Mutations in a minibinder against the RNA polymerase omega subunit

The target is the omega subunit of bacterial DNA-directed RNA polymerase. Its binding site is largely helical, with contributions from the N-terminus and a loop, and faces helices 1 and 4 of a 91-residue minibinder. All structures and effects on binding described here are a model's estimates, presumably reasonable but never measured.

Target sequence: MFRFDLISKAMEKEQNKFLLVHILSKRMHQLADGANSLGSKTHDSHFNNAVQEFLDGVLDFKDKESGESK

Starting binder sequence: SQKREAKKFLKTAIKYFEYLERKVKDKEVKKILEKAEKIVESLVSDGDDDEDFEEIIKALEEMLKKNDPKVSSIVQDAADHLMFLQMIAKS

The two are predicted to dock like this:
Amino acid sequence: MFRFDLISKAMEKEQNKFLLVHILSKRMHQLADGANSLGSKTHDSHFNNAVQEFLDGVLDFKDKESGESK
Amino acid sequence: SQKREAKKFLKTAIKYFEYLERKVKDKEVKKILEKAEKIVESLVSDGDDDEDFEEIIKALEEMLKKNDPKVSSIVQDAADHLMFLQMIAKS
Repeated sequence: MFRFDLISKAMEKEQNKFLLVHILSKRMHQLADGANSLGSKTHDSHFNNAVQEFLDGVLDFKDKESGESK
Repeated sequence: SQKREAKKFLKTAIKYFEYLERKVKDKEVKKILEKAEKIVESLVSDGDDDEDFEEIIKALEEMLKKNDPKVSSIVQDAADHLMFLQMIAKS
């Protein structure tokens, strides 16, 4: 189920809304491809799990500059 | 420009919907996901597609009612992501 409370917090943390789309989409792809959830909570969708991981600060995307390929 | 940067970042979402489309075997769900891909592509071009977002999200929610386990996970992820993108488009 879509969690407005989670995504609202994520949008406060990352104010570049399109960068946030990039981060979450990349992580959802990894989770759908079999990656384990790293978040403090497990939710009912890869979207909510990706948002939780972003909020927990366990995603390693901050070390990558925009424009880097992957 | 900000539009060029936005298009670059949205490309990841487009690729995600392409990935889901390849994974799902249900032809009706594939068509819905193809439409989702197109609406994400239009976010940087045309701008105002709120009615199209609602139509696609509703179609995905109807597919959830059919309760196919393999389809349900893909459809839930797509619906959640589209709701987020709808928020982005309105902001």

Each variant is made from, and compared with, the best design so far, called the template. All mutations are in the binder.

The first variant is S91→Q, at the binder's C-terminus, where serine hydrogen-bonds to target K17 through both backbone and side chain. For binding to the target, the mutation is predicted to be inconsequential. Glutamine keeps a side-chain bond to K17 and rests against it, perhaps offsetting the loss of the backbone bond and of one between binder Y19 and target D33.

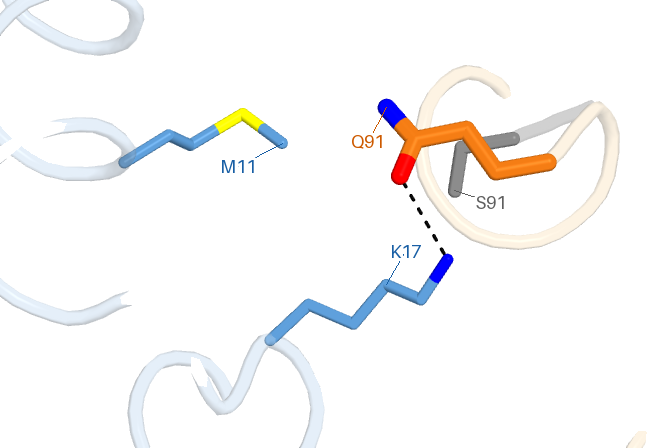
S91→Q beside target M11 and K17, with the old side chain gray, the new one orange and target residues blue. In every panel, a dashed line is a polar contact in that particular model; the discussion ignores those that don't recur across predictions.

H81→L replaces a helix 4 histidine that hydrogen-bonds to target S25 and lies against M28. The variant's predicted affinity increases, and it becomes the template. Leucine contacts both residues without the hydrogen bond, while the backbone of binder A13 gains a bond to S25 and binder Y16 reaches target A32. A nonpolar side chain plausibly suits the neighboring methionine better, and costs less to remove from water than histidine does.

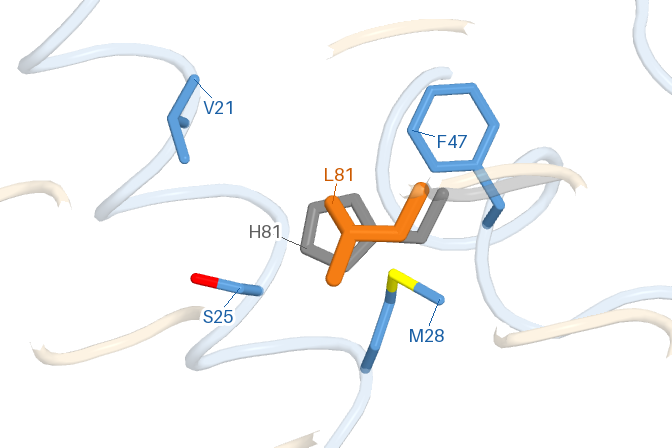
H81→L with target V21, S25, M28 and F47.

F9→A removes a helix 1 ring that lies against target F18, L19 and H22. This probably impairs binding. Alanine remains near F18 and H22 and meets V21, but L19 is left uncovered and binder L10 loses F18. A methyl group presumably buries much less of this hydrophobic and aromatic patch.

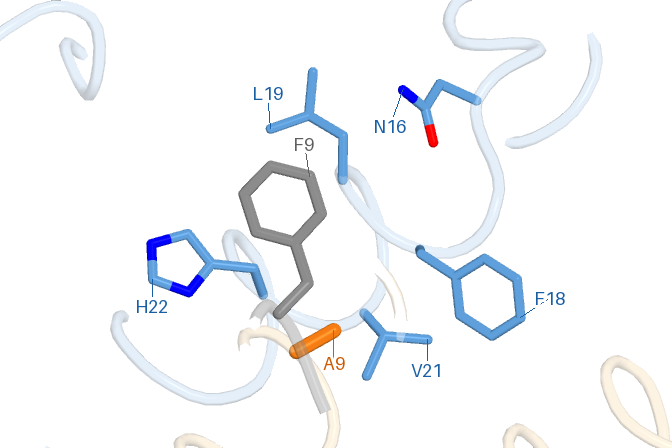
F9→A with target N16, F18, L19, V21 and H22.

Y19→W enlarges a helix 1 residue that, in the template, touches target H29. The modelled effect on binding is negligible. Tryptophan contacts H29 and A32, but binder Y16 loses A32, so the larger ring may only redistribute the packing.

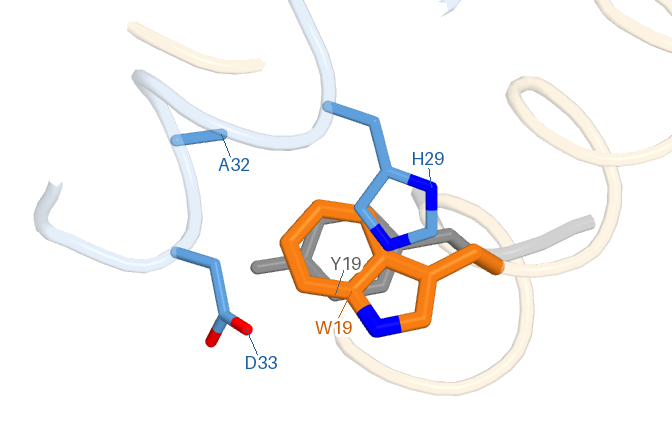
Y19→W with target H29, A32 and D33.

Y19→F instead removes the hydroxyl from the ring beside target H29. Predicted affinity is maintained. Phenylalanine also covers H29 and A32, and binder K23 bonds to the A32 backbone. The hydroxyl appears dispensable.

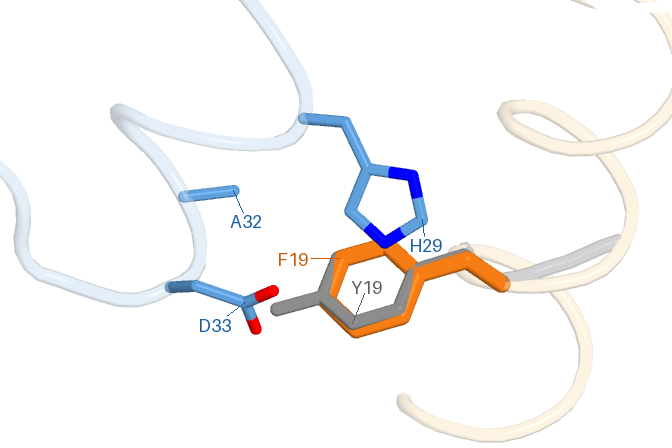
Y19→F with target H29, A32 and D33.

A13→S adds a hydroxyl to a helix 1 residue whose backbone bonds to target S25. It probably makes no difference to binding. The serine side chain takes over the bond to S25, so one polar contact seems simply to replace another.

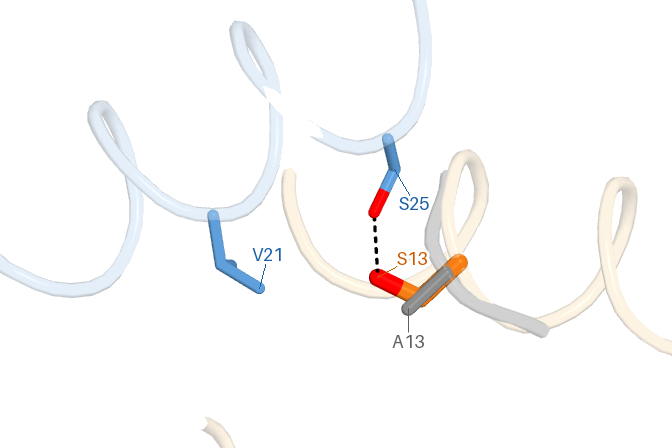
A13→S with target V21 and S25.

L10→I alters the branching of a helix 1 side chain resting on target F18. For binding, the exchange is computed to be neutral. Isoleucine retains F18, as might be expected of an equally large hydrophobic residue. The bond from binder A13 to target S25 disappears at no evident cost.

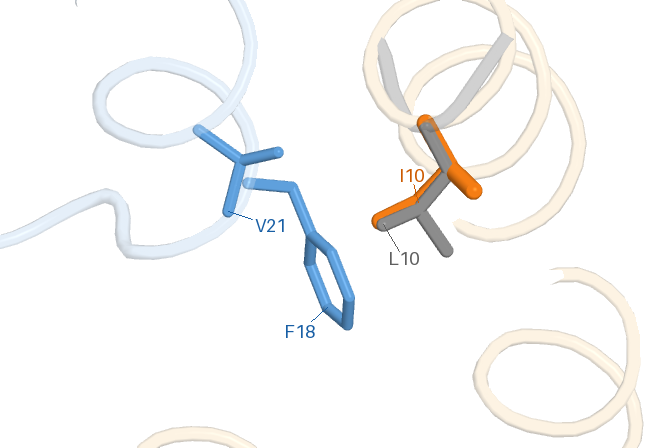
L10→I with target F18 and V21.

Y19→L puts an aliphatic side chain in place of the ring touching target H29. The variant's expected affinity is essentially unchanged. Leucine still meets H29, and binder K23 again bonds to the backbone of target A32. With tryptophan and phenylalanine also tolerated, this position apparently needs no particular ring, and the template keeps its tyrosine.

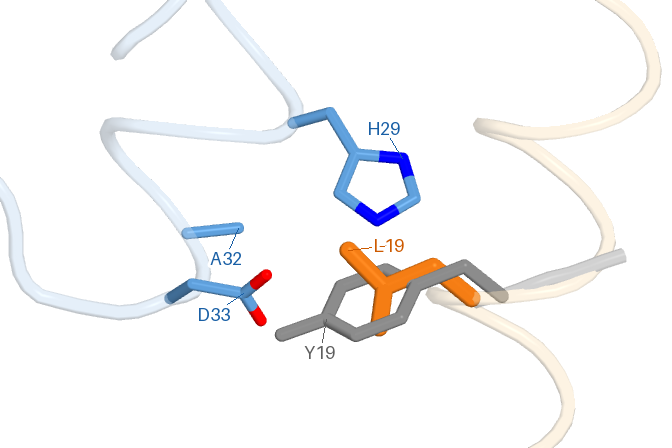
Y19→L with target H29, A32 and D33.

L81→G removes the side chain lying against target S25 and M28. Binding is probably weakened. Glycine makes no lasting contact with the target, and binder A13 and Y16 lose their links to target S25 and A32. The likely causes are an unfilled space beside M28 and the tendency of glycine to loosen a helix.

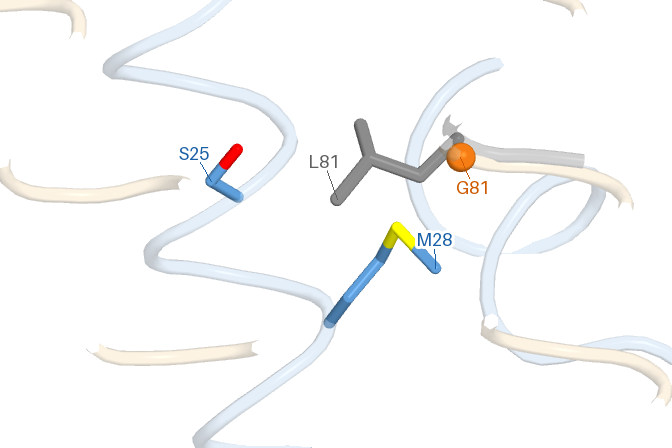
L81→G with target S25 and M28.

F84→L shrinks a helix 4 residue seated among target F2, I7, M11, L20, V21, L24 and F47. For binding to the target, the change is predicted to matter little. Leucine retains only I7, V21 and F47, while binder D77 trades its bond to the target H46 side chain for bonds to the H46 and F47 backbone. A smaller nonpolar residue may fill enough of the pocket, although the contacts alone do not explain why so much loss is tolerated.

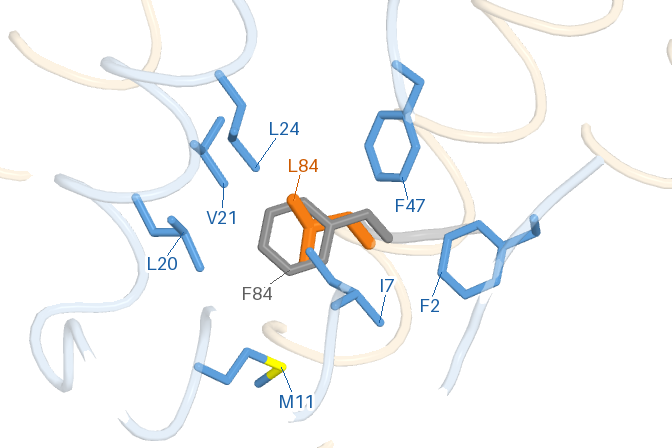
F84→L with target F2, I7, M11, L20, V21, L24 and F47.

Q76→V/F84→Y/L85→R changes helix 4, where Q76 grazes target M1, F2 and S45, F84 fills the hydrophobic pocket, and L85 rests on target V21. Predicted affinity falls sharply. The model cannot place this binder reliably, so no new contacts can be assigned. Burying a hydroxyl and a charge against nonpolar surface could be costly, but no single mutation can be blamed.

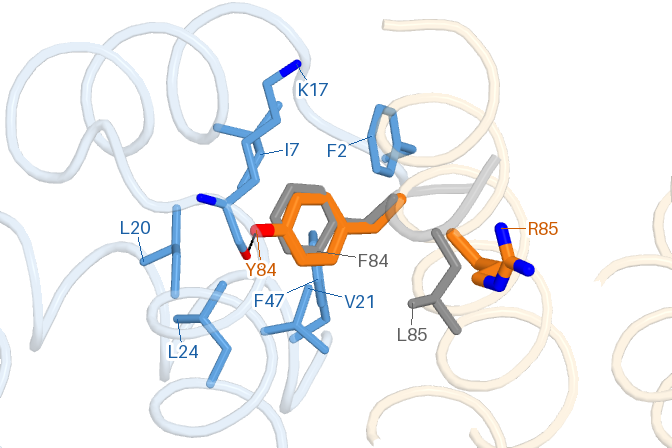
F84→Y and L85→R with target F2, I7, K17, L20, V21, L24 and F47.

F9→E/D80→L/L81→S involves both contacting helices. F9 covers target F18, L19 and H22; D80 lies against target F2 and F47 and bonds to S45; L81 meets target S25 and M28. The combination probably impairs binding severely, and it yields no dependable bound structure. It puts polar residues at positions where removing hydrophobic bulk was already unfavorable, and also eliminates the group that bonds to S45. Any of these changes could contribute.

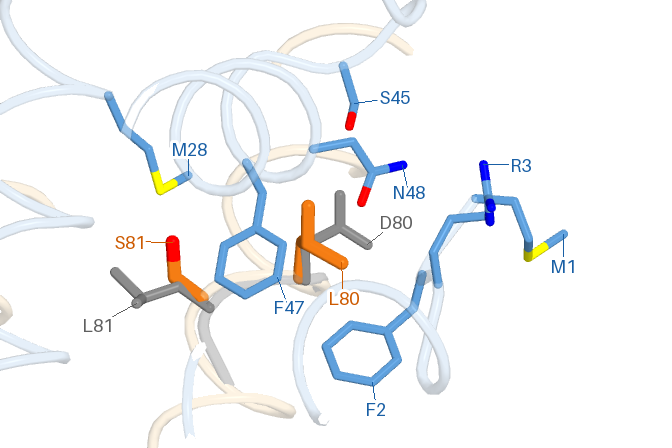
D80→L and L81→S, superimposed on the template's pose, with target M1, F2, R3, M28, S45, F47 and N48.

In K8→R/Y16→V/M87→I, the original K8 has no persistent target contact, Y16 lies on target M28, H29 and A32, and M87 lies on target F2, F4 and I7. For binding, the combination is predicted to be beneficial, and it becomes the template. R8 only brushes target S66. V16 keeps M28 and H29 and exchanges A32 for S25, while I87 keeps F2 and F4 and exchanges I7 for M11. Binder Q76 gains a bond to the backbone of target M1, and binder D77 to that of H46 and F47. Compact branched side chains may let the helices seat more favorably, but the individual contributions are not separated.

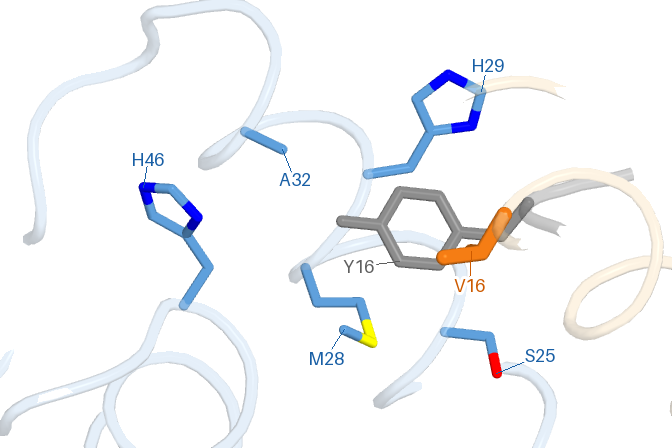
Y16→V with target S25, M28, H29, A32 and H46.

A6→L enlarges a helix 1 residue that touches target F18. The variant's computed affinity decreases. Leucine still contacts F18, but binder L10 no longer does. The new side chain may compete with its neighbor for the same ring without adding useful surface.

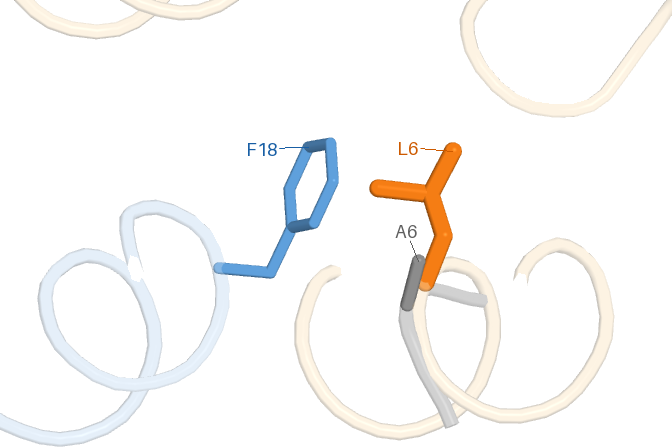
A6→L with target F18.

E5→D/E51→K/M83→T combines residues with no stable target contact, E5 in helix 1 and E51 in helix 3, with a helix 4 methionine lying on target F2 and F4. It probably leaves binding unchanged. D5 and K51 likewise make no lasting contact, and T83 keeps F2 but loses F4. Binder I87 also covers F4, which may make that loss affordable.

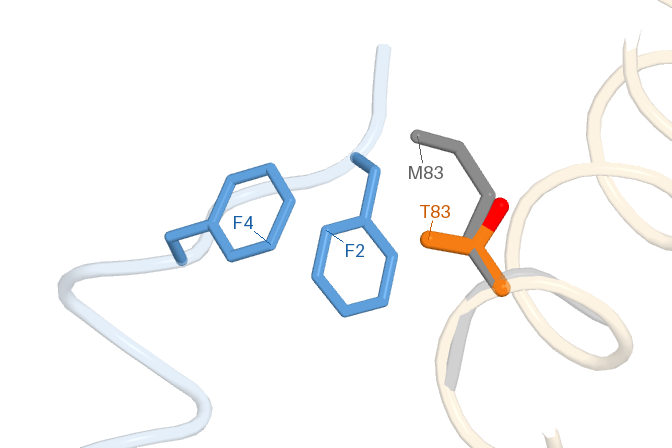
M83→T with target F2 and F4.

In L10→I/T12→E/S73→E, L10 originally rests on target F18, T12 bonds to target H22 and fits against H22, S25 and K26, and S73 just reaches target H46. The modelled effect on binding is harmful. I10 keeps F18 and E73 settles against H46, but E12 retains only packing on H22. Because L10→I alone was neutral in the previous template, suspicion falls on the glutamates. The lost threonine contacts are a plausible cause, although T12→E is not isolated.

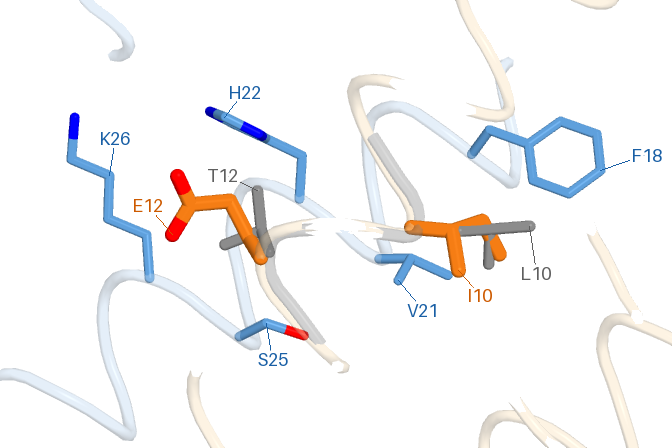
T12→E and L10→I with target F18, V21, H22, S25 and K26.

R8→H/F9→W/A13→N alters helix 1, where R8 skims target S66, F9 covers target F18, L19 and H22, and A13 lightly touches target V21 and S25. Predicted affinity drops steeply, and the binder's position on the target becomes uncertain. Larger residues at positions 9 and 13 might crowd the opposing helix, but there are no reliable contacts with which to test this.

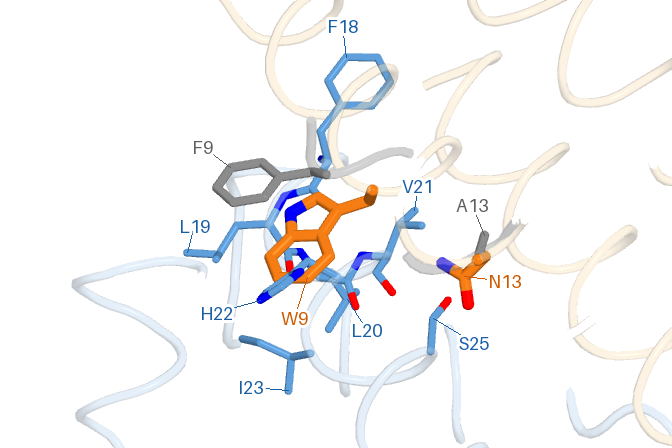
F9→W and A13→N, superimposed on the template's pose, with target F18, L19, L20, V21, H22, I23 and S25.

E5→D, now on its own, shortens an acidic side chain that has no consistent partner on the target. It probably has no effect on binding. Aspartate keeps the charge and finds no partner either, consistent with a position outside the template's interface.

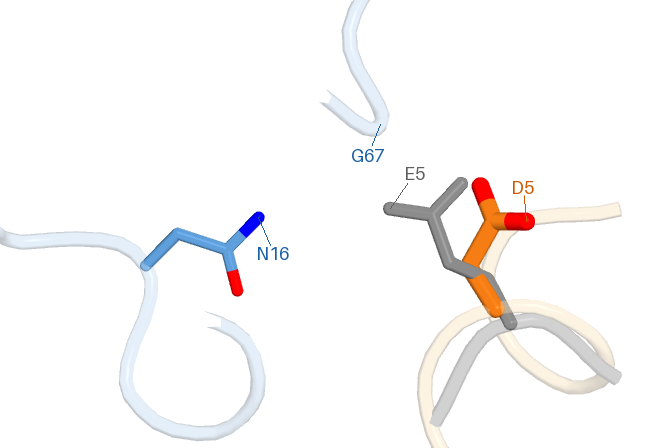
E5→D with target N16 and G67.

In A6→R/K15→R/I88→L, A6 originally touches target F18, K15 grazes target H29, and I88 lies against target K17, F18 and V21 while its backbone bonds to K17. For binding to the target, the set is predicted to be inconsequential. R6 contacts F18, R15 remains marginal, and L88 loses only F18. Unlike leucine at position 6, arginine leaves binder L10 on F18, perhaps because its flexible chain can bend toward solvent. Size alone may therefore not explain the A6→L result, although the accompanying mutations could mask a cost.

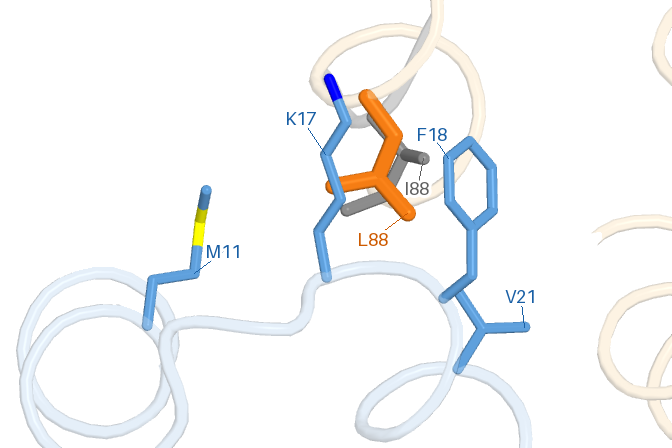
I88→L with target M11, K17, F18 and V21.

The best design overall carries K8→R/Y16→V/H81→L/M87→I. It is predicted to bind far better than the starting design, and its interface is modelled with confidence.

Final binder sequence: SQKREAKRFLKTAIKVFEYLERKVKDKEVKKILEKAEKIVESLVSDGDDDEDFEEIIKALEEMLKKNDPKVSSIVQDAADLLMFLQIIAKS

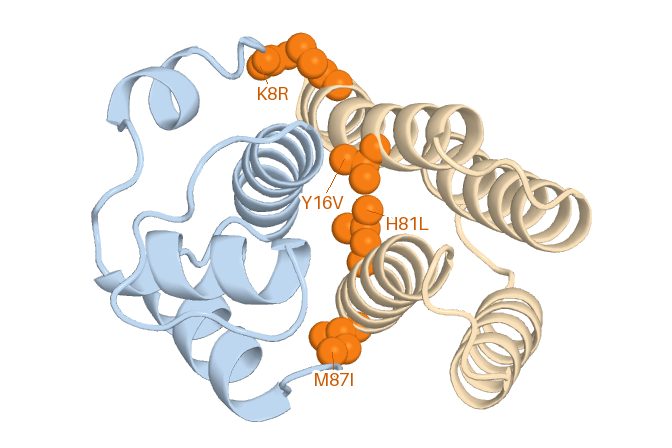
The final complex, with the target pale blue, the binder pale orange and side chains that differ from the start shown as orange spheres.

The predictions favor a mostly nonpolar binder face with hydrogen bonds around it. On helix 4, position 81 does best with leucine against target M28 and F47, ahead of histidine or glycine. Position 84 accepts phenylalanine or leucine in the pocket around target I7, V21 and F47, flanked by binder L85, I87 and I88. Binder Q76, D77 and D80 bond to the target's N-terminus and S45–F47 segment, and S91 to target K17. These bonds are little tested individually, and D80 sits close to the like charge of target D44.

On helix 1, the predictions favor phenylalanine at position 9 over target F18, L19 and H22, with alanine at 6 and leucine or isoleucine at 10 sharing F18. They support retaining T12 against target H22 and a small residue, alanine or serine, at 13. Valine at 16, against target M28 and H29, is favored in combination with R8 and I87, while positions 5, 19 and 91 tolerate the substitutions tried. The changes to avoid are loss of bulk at 9 or 81 and leucine at 6. On the weaker evidence of combined mutations, the predictions also disfavor glutamate at 12, polar or charged groups at 9, 81, 84 and 85, and enlarging 9 and 13 together.